# Reshaping a minibinder against a rubrerythrin family protein

The surface this binder covers combines a helical face with a loop rich in aromatic side chains. It belongs to a rubrerythrin family protein from Oceanospirillaceae.

Target sequence: MNMLTRSSIPETIDKAIAIEIAHIKSYRKWALRFRTFSPELGVILQAQAEEMEEHINMLTRHAGNLTHETIASLEANTVDDAISASHFFIVDSGTAKNVLTKAIELKNEAREFYKKCTINELGDSGLINLYNNLTTSKETHIEILVEAQDRFRTRGCSTRHAMALA

Starting binder, 83 residues: MSNPDRINEKYDRMAAALEEYAGEMAPEDVARLRYEIRAGRENLLDIVAANPDTDPGALQALLDEWYRESVPYIKEQVAAHAQ

Backbone model:
Amino acid sequence: MNMLTRSSIPETIDKAIAIEIAHIKSYRKWALRFRTFSPELGVILQAQAEEMEEHINMLTRHAGNLTHETIASLEANTVDDAISASHFFIVDSGTAKNVLTKAIELKNEAREFYKKCTINELGDSGLINLYNNLTTSKETHIEILVEAQDRFRTRGCSTRHAMALA
Amino acid sequence: MSNPDRINEKYDRMAAALEEYAGEMAPEDVARLRYEIRAGRENLLDIVAANPDTDPGALQALLDEWYRESVPYIKEQVAAHAQ
Repeated sequence: MNMLTRSSIPETIDKAIAIEIAHIKSYRKWALRFRTFSPELGVILQAQAEEMEEHINMLTRHAGNLTHETIASLEANTVDDAISASHFFIVDSGTAKNVLTKAIELKNEAREFYKKCTINELGDSGLINLYNNLTTSKETHIEILVEAQDRFRTRGCSTRHAMALA
Repeated sequence: MSNPDRINEKYDRMAAALEEYAGEMAPEDVARLRYEIRAGRENLLDIVAANPDTDPGALQALLDEWYRESVPYIKEQVAAHAQ
């Protein structure tokens, strides 16, 4: 187990932004791919990606102007980690469950990162509050995705017959 | 143009894009993508049949975005096979 990180505030915020950028890229692709299987899941994943964009905005405001160049560099250097080599079209419940499991794993990684940031932050109550809020957001996102994943057993086939795409 | 026509036109274009690169991909990836395109088309046709008031503009925008993403995805499979 790694000892508590003593990174400077700008370095920790850069890491946080890099995590959010990578996850947003994956979530946007998954949201699109889910639309021909479960429009509801597509909407959920897109909404979570939009909230993660707001998280970047909040982190950037704490970092000041120096993070603008860093964000551009992180976007250029961040590798998309989506399940692109397995299935482009999510056409069955097995694939959908696998993708949701990965989406939940990414949220757990972010949640654990922010929990560590909260513990390691010294003397900046604004950052401590921000990291706590981000941890809570990830927990809420996970609960929504787990509930959606559990519903596949009862709703997977019927969503194609009942829901309009938008 | 009907919503089923919009779906079939765009899925025909995605299928054509796949076949353009099929000789440069692993055979199992070609077979998987052929299945996924066919099944995705069938799923979406079923959805619009069950929802005749589906907004054609929203559907067209979705299909256009799907097509735009599908071509880079296919090229990623080509690059992976070439290594």

Every structure and binding effect here is computed rather than measured. Each variant is built on the best design so far, the baseline, and compared with it.

## R32M, L62M and Y73K

Binder R32 hydrogen-bonds to the target's S86 backbone and touches H87. Binder L62 meets target L32, R35 and L165, while Y73 rests on target F88. What would you expect these swaps to do to binding?

They are predicted to weaken it greatly. No reliable pose emerges, so the cause is uncertain, though losing both a hydrogen bond and a ring beside the loop may matter.

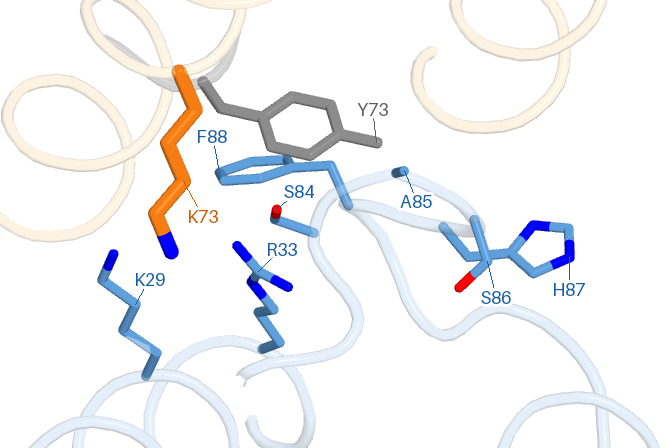
Y73K laid onto the earlier pose near target H87 and F88, with the old side chain gray, the new one orange and target residues blue. Throughout, dashed lines are the polar contacts of just the one model drawn; the discussion ignores those that don't recur across predictions.

## L44K, D46H and E69Y

Binder L44 and D46 graze target T36 and R160, respectively. Binder E69 touches target K29 and F88 and forms a salt bridge with R33. Do these swaps undermine what the baseline does well?

Yes, predicted binding falls sharply, and the binder has no dependable placement. Tyrosine cannot keep the salt bridge, but any of the three swaps could be responsible.

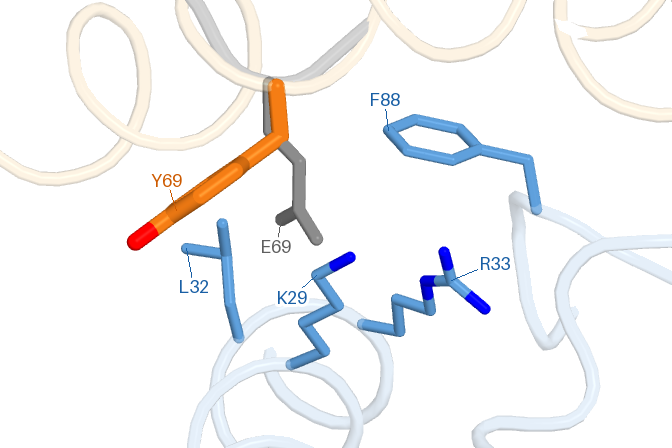
E69Y laid onto the earlier pose near target K29, R33 and F88.

## G40A and I47Q

Binder G40 brushes target V91, and I47 lies against target R160. Does this variant show enhanced affinity?

Yes, predicted affinity rises, and this becomes the baseline. A40 meets target T36 and F89, and Q47 hydrogen-bonds to the target's R35 backbone, although contacts with target H87 and V91 are lost elsewhere. Alanine's methyl group may fill a small gap while steadying the binder's second helix.

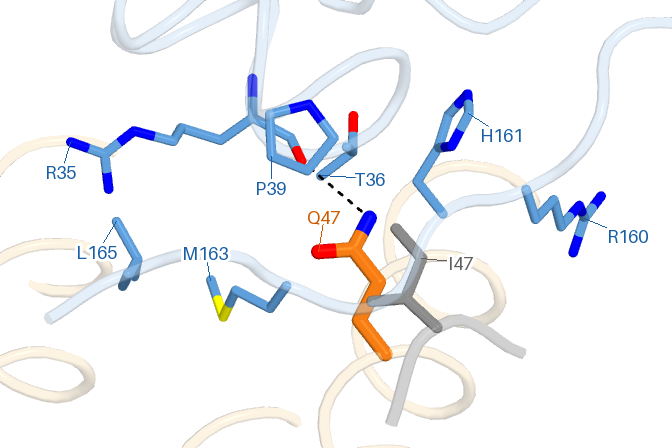
I47Q with target R35, T36, P39 and R160.

## A50V, L59I and S70R

Binder A50 and L59 make no lasting target contact, while S70 touches target F88. Is this variant predicted to strengthen or weaken binding?

It is predicted to weaken it. R70 hydrogen-bonds to the target's A85 backbone, but packing is lost elsewhere at target R33, I83 and F89. A long, charged side chain may fit poorly beside the aromatic loop.

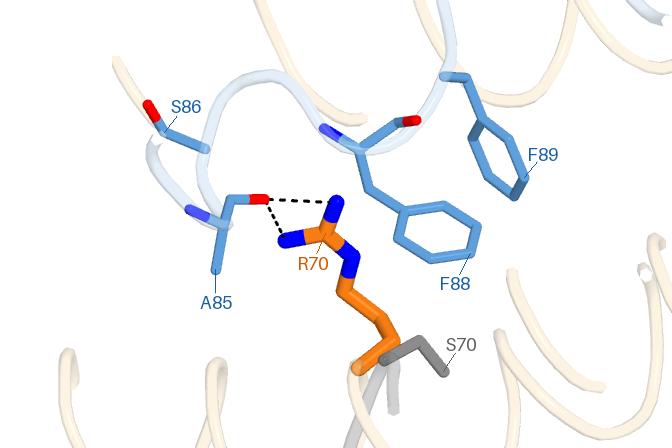
S70R near target A85 and F88, with the old binder laid onto the new pose.

## E36Y, Q47P and E76R

Binder E36 touches target F89, Q47 bonds to the target's R35 backbone, and E76 meets target I83 and the S84 backbone. How does this variant bind compared with the baseline?

It is modelled as binding far more weakly, with no trustworthy pose. Proline may disrupt the second helix, though replacing the glutamates could also contribute.

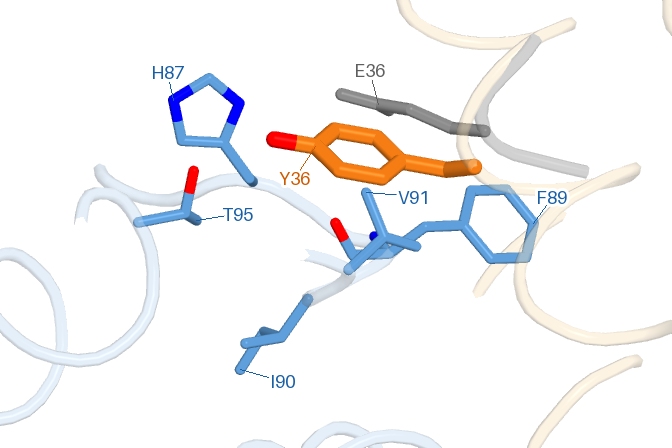
E36Y laid onto the earlier pose near target H87, F89 and V91.

## M1P, E9I and Q47I

Binder M1 and E9 lack stable target contacts, while Q47 bonds to the target's R35 backbone. If you were ordering this variant, would you expect better or worse binding?

Neither: predicted binding is about the same, and the baseline stays. The restored I47 leans on target P39. This hints that G40A drove the earlier gain, although the accompanying swaps blur the comparison.

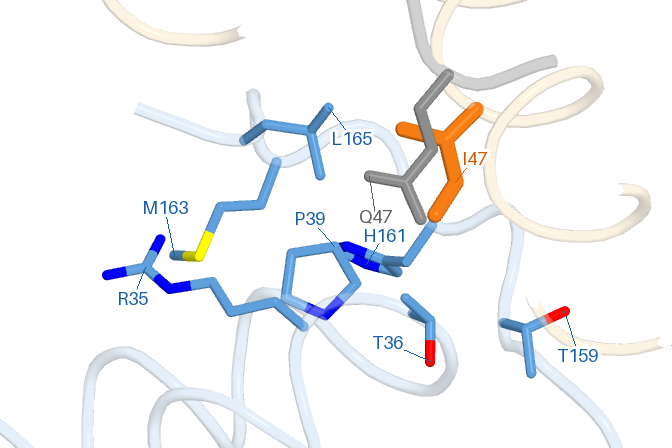
Q47I with target R35, T36 and P39.

## I37V and Y73N

Binder I37 sits against target F89, and Y73 against target F88. What, if anything, should these smaller side chains do to binding?

They are expected to weaken it. Both keep their partners, but the pose shifts: binder L33 and I74 now meet target F88, while binder M14 and L33 leave target F89. The reduced bulk may support the loop less well.

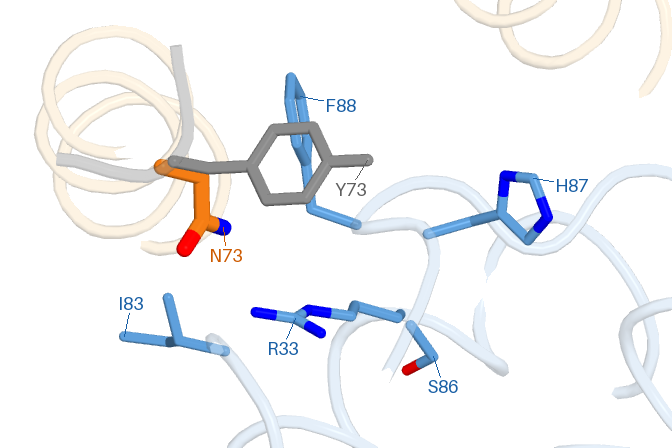
Y73N with target S86, H87 and F88.

## W66L, S70L and Y73F

On the binder's third helix, W66 spans target L32, R33, R35, T36, F88 and F89, while S70 and Y73 touch target F88. Do these swaps undermine the baseline's strengths?

No, they build on them, with a large predicted gain that makes this the baseline. L66 retains target L32, F88 and F89, L70 meets target F88, and F73 lies along target A85 through F88. Together, these nonpolar side chains probably fit the loop more snugly, though none can take sole credit.

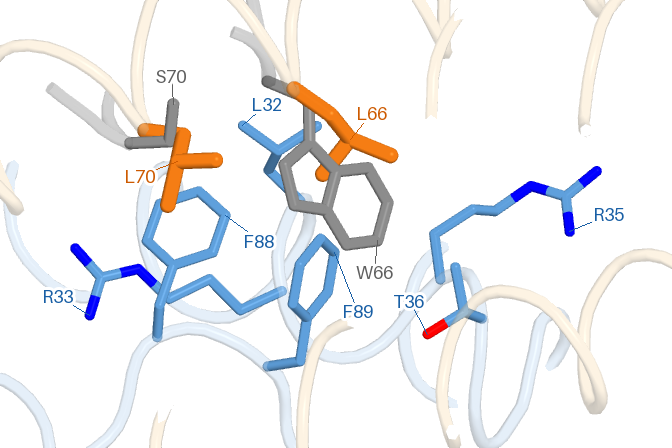
W66L and S70L with target L32, F88 and F89.

## M14A and L70I

Binder M14, on the first helix, touches target F89, and L70 touches target F88. Is affinity enhanced in this variant?

No, computed affinity is diminished. I70 reaches both phenylalanines, but A14 has no consistent contact. Uncovering part of target F89 is a plausible cost.

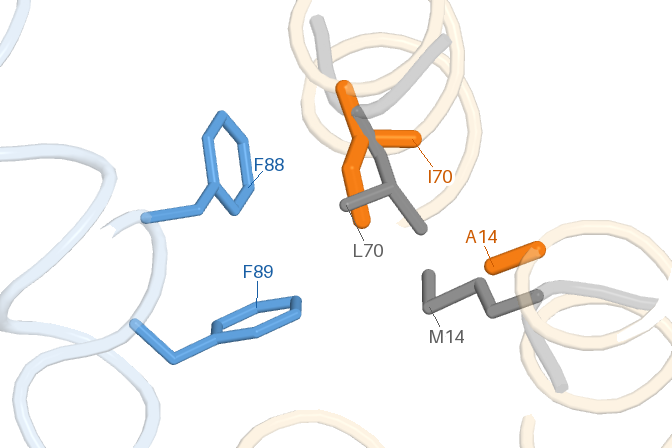
L70I and M14A with target F88 and F89.

## E69Q and L70F

Binder E69 lies against target L32 and F88, and L70 against target F88. Should these swaps strengthen or weaken binding?

The prediction is weaker binding. Both replacements keep their partners, yet binder I37 loses target F89 and binder L66 loses target F88. The added ring may crowd its neighbours.

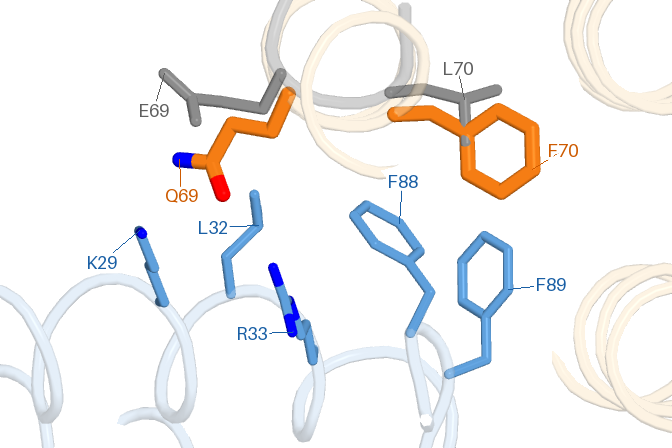
E69Q and L70F with target L32, F88 and F89.

## Y11F and Y35H

Binder Y11 rests on target F89, and Y35 on target V91. How would you describe this variant's binding beside the baseline's?

It is predicted to be tighter, and both swaps carry forward. F11 stays on target F89, while H35 only skims target V91. Dropping a hydroxyl may suit the nonpolar surroundings of target F89, but the contacts do not explain the gain.

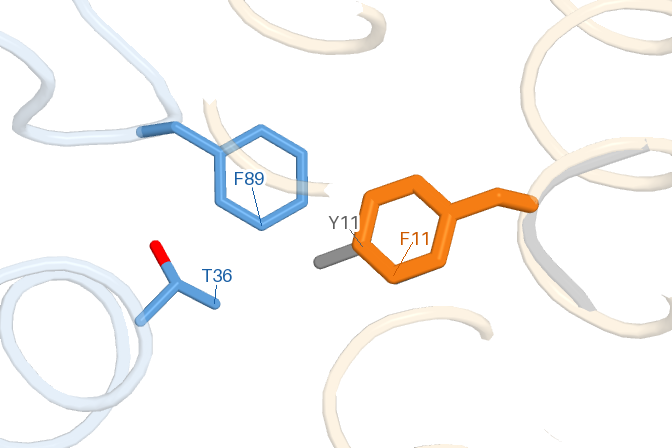
Y11F with target T36 and F89.

## R32Y and A40R

Binder R32 bonds to the target's S86 backbone and touches H87, while binder A40 nestles against target T36 and F89. Is this variant worth ordering for better binding?

No, predicted binding drops steeply, and no convincing pose remains. Arginine may be too large for alanine's space, and the swap at binder position 32 may cost a backbone hydrogen bond.

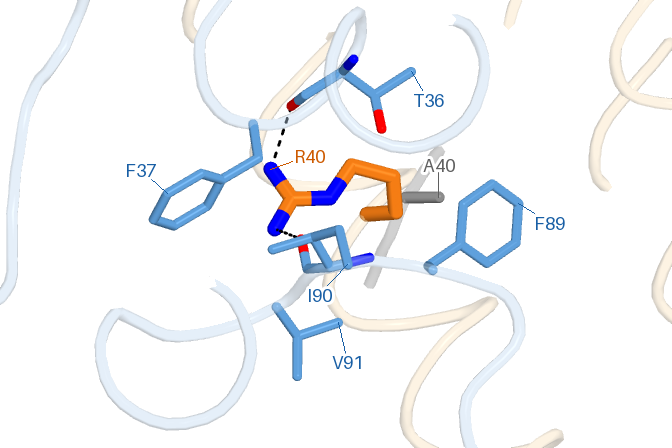
A40R laid onto the earlier pose near target T36, F89 and V91.

## Q47Y and F73Y

Binder Q47 bonds to the backbone of target R35 and T36 and touches P39. Binder F73 covers target S86, H87 and F88. What would you expect two tyrosines to do?

They weaken modelled binding. Y47 trades glutamine's contacts for target M163, while Y73 leaves target S86 and bonds to the A85 backbone. The new hydrogen bond may not repay those lost.

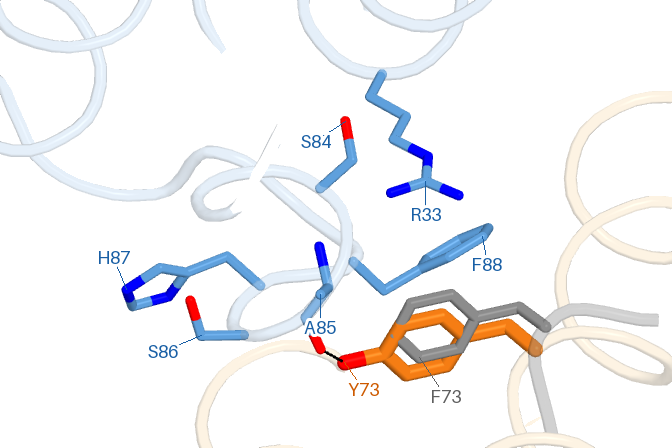
F73Y with target A85, S86, H87 and F88.

## L62F and Q77A

Binder L62 touches target R35, and Q77 bonds to the target's A85 backbone. Does this pair undermine the baseline?

No, predicted binding keeps pace, and the baseline is unchanged. F62 spreads over target L32, R35 and T36, while A77 loses steady contact. The effects may cancel, or both may be small.

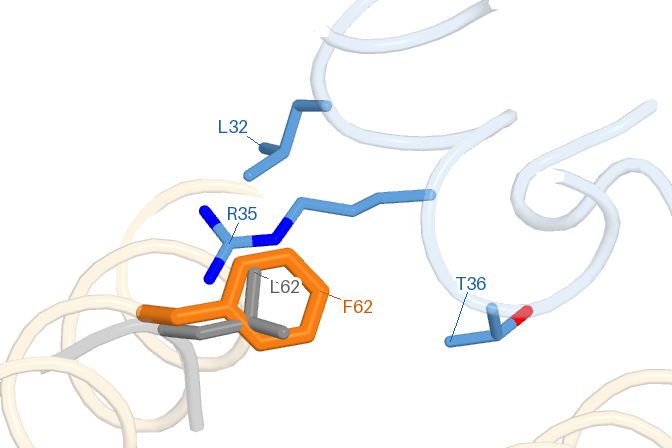
L62F with target L32, R35 and T36.

## F11Q, N43E and F73L

Binder F11 meets target F89, N43 grazes target T36, F37 and V91, and F73 covers target S86 through F88. Does this variant show enhanced affinity?

No, predicted affinity is greatly diminished. Q11 hardly reaches target F89, E43 hydrogen-bonds to target T159, and L73 meets target A85 and F88. Removing both rings probably loosens the hold on the loop, though binder Q47 loses contacts too.

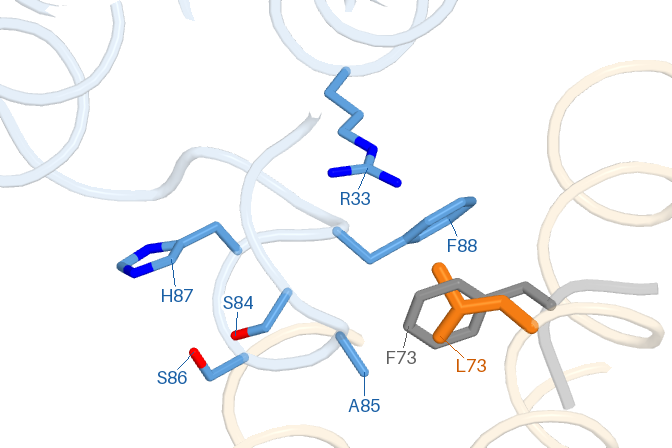
F73L with target A85, S86, H87 and F88.

## What this target wants

The best design carries Y11F, Y35H, G40A, I47Q, W66L, S70L and Y73F. It has a confidently modelled interface and is predicted to bind far better than the start.

Final sequence: MSNPDRINEKFDRMAAALEEYAGEMAPEDVARLRHEIRAARENLLDQVAANPDTDPGALQALLDELYRELVPFIKEQVAAHAQ

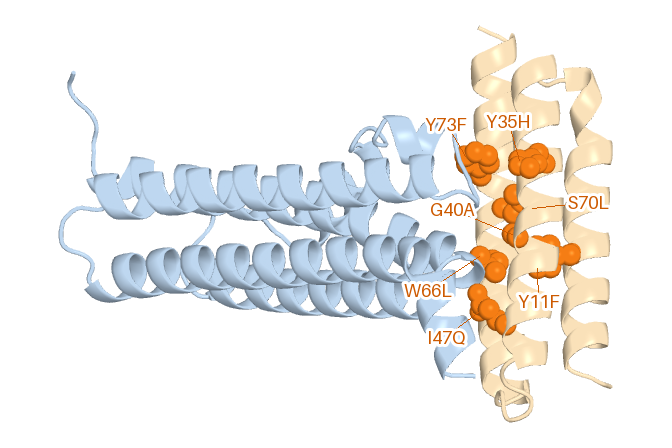
The final complex, with the target pale blue, the binder pale orange and side chains that differ from the start as orange spheres.

The predictions favor nonpolar packing around target F88 and F89. Binder F11, M14, I37 and a small A40 surround target F89, while binder L66, L70 and F73 cover target F88. Polar side chains at binder positions 32, 36 and 47 add hydrogen bonds to the target's backbone, although isoleucine also appears tolerated at 47.

Because the swaps come in groups, the cautions are inferences. In the binder, the predictions argue against shrinking positions 14 and 37, removing the rings at 11 and 73, replacing R32 or E36, putting arginine at 40 or 70 or a ring at 70, and placing proline within the second helix.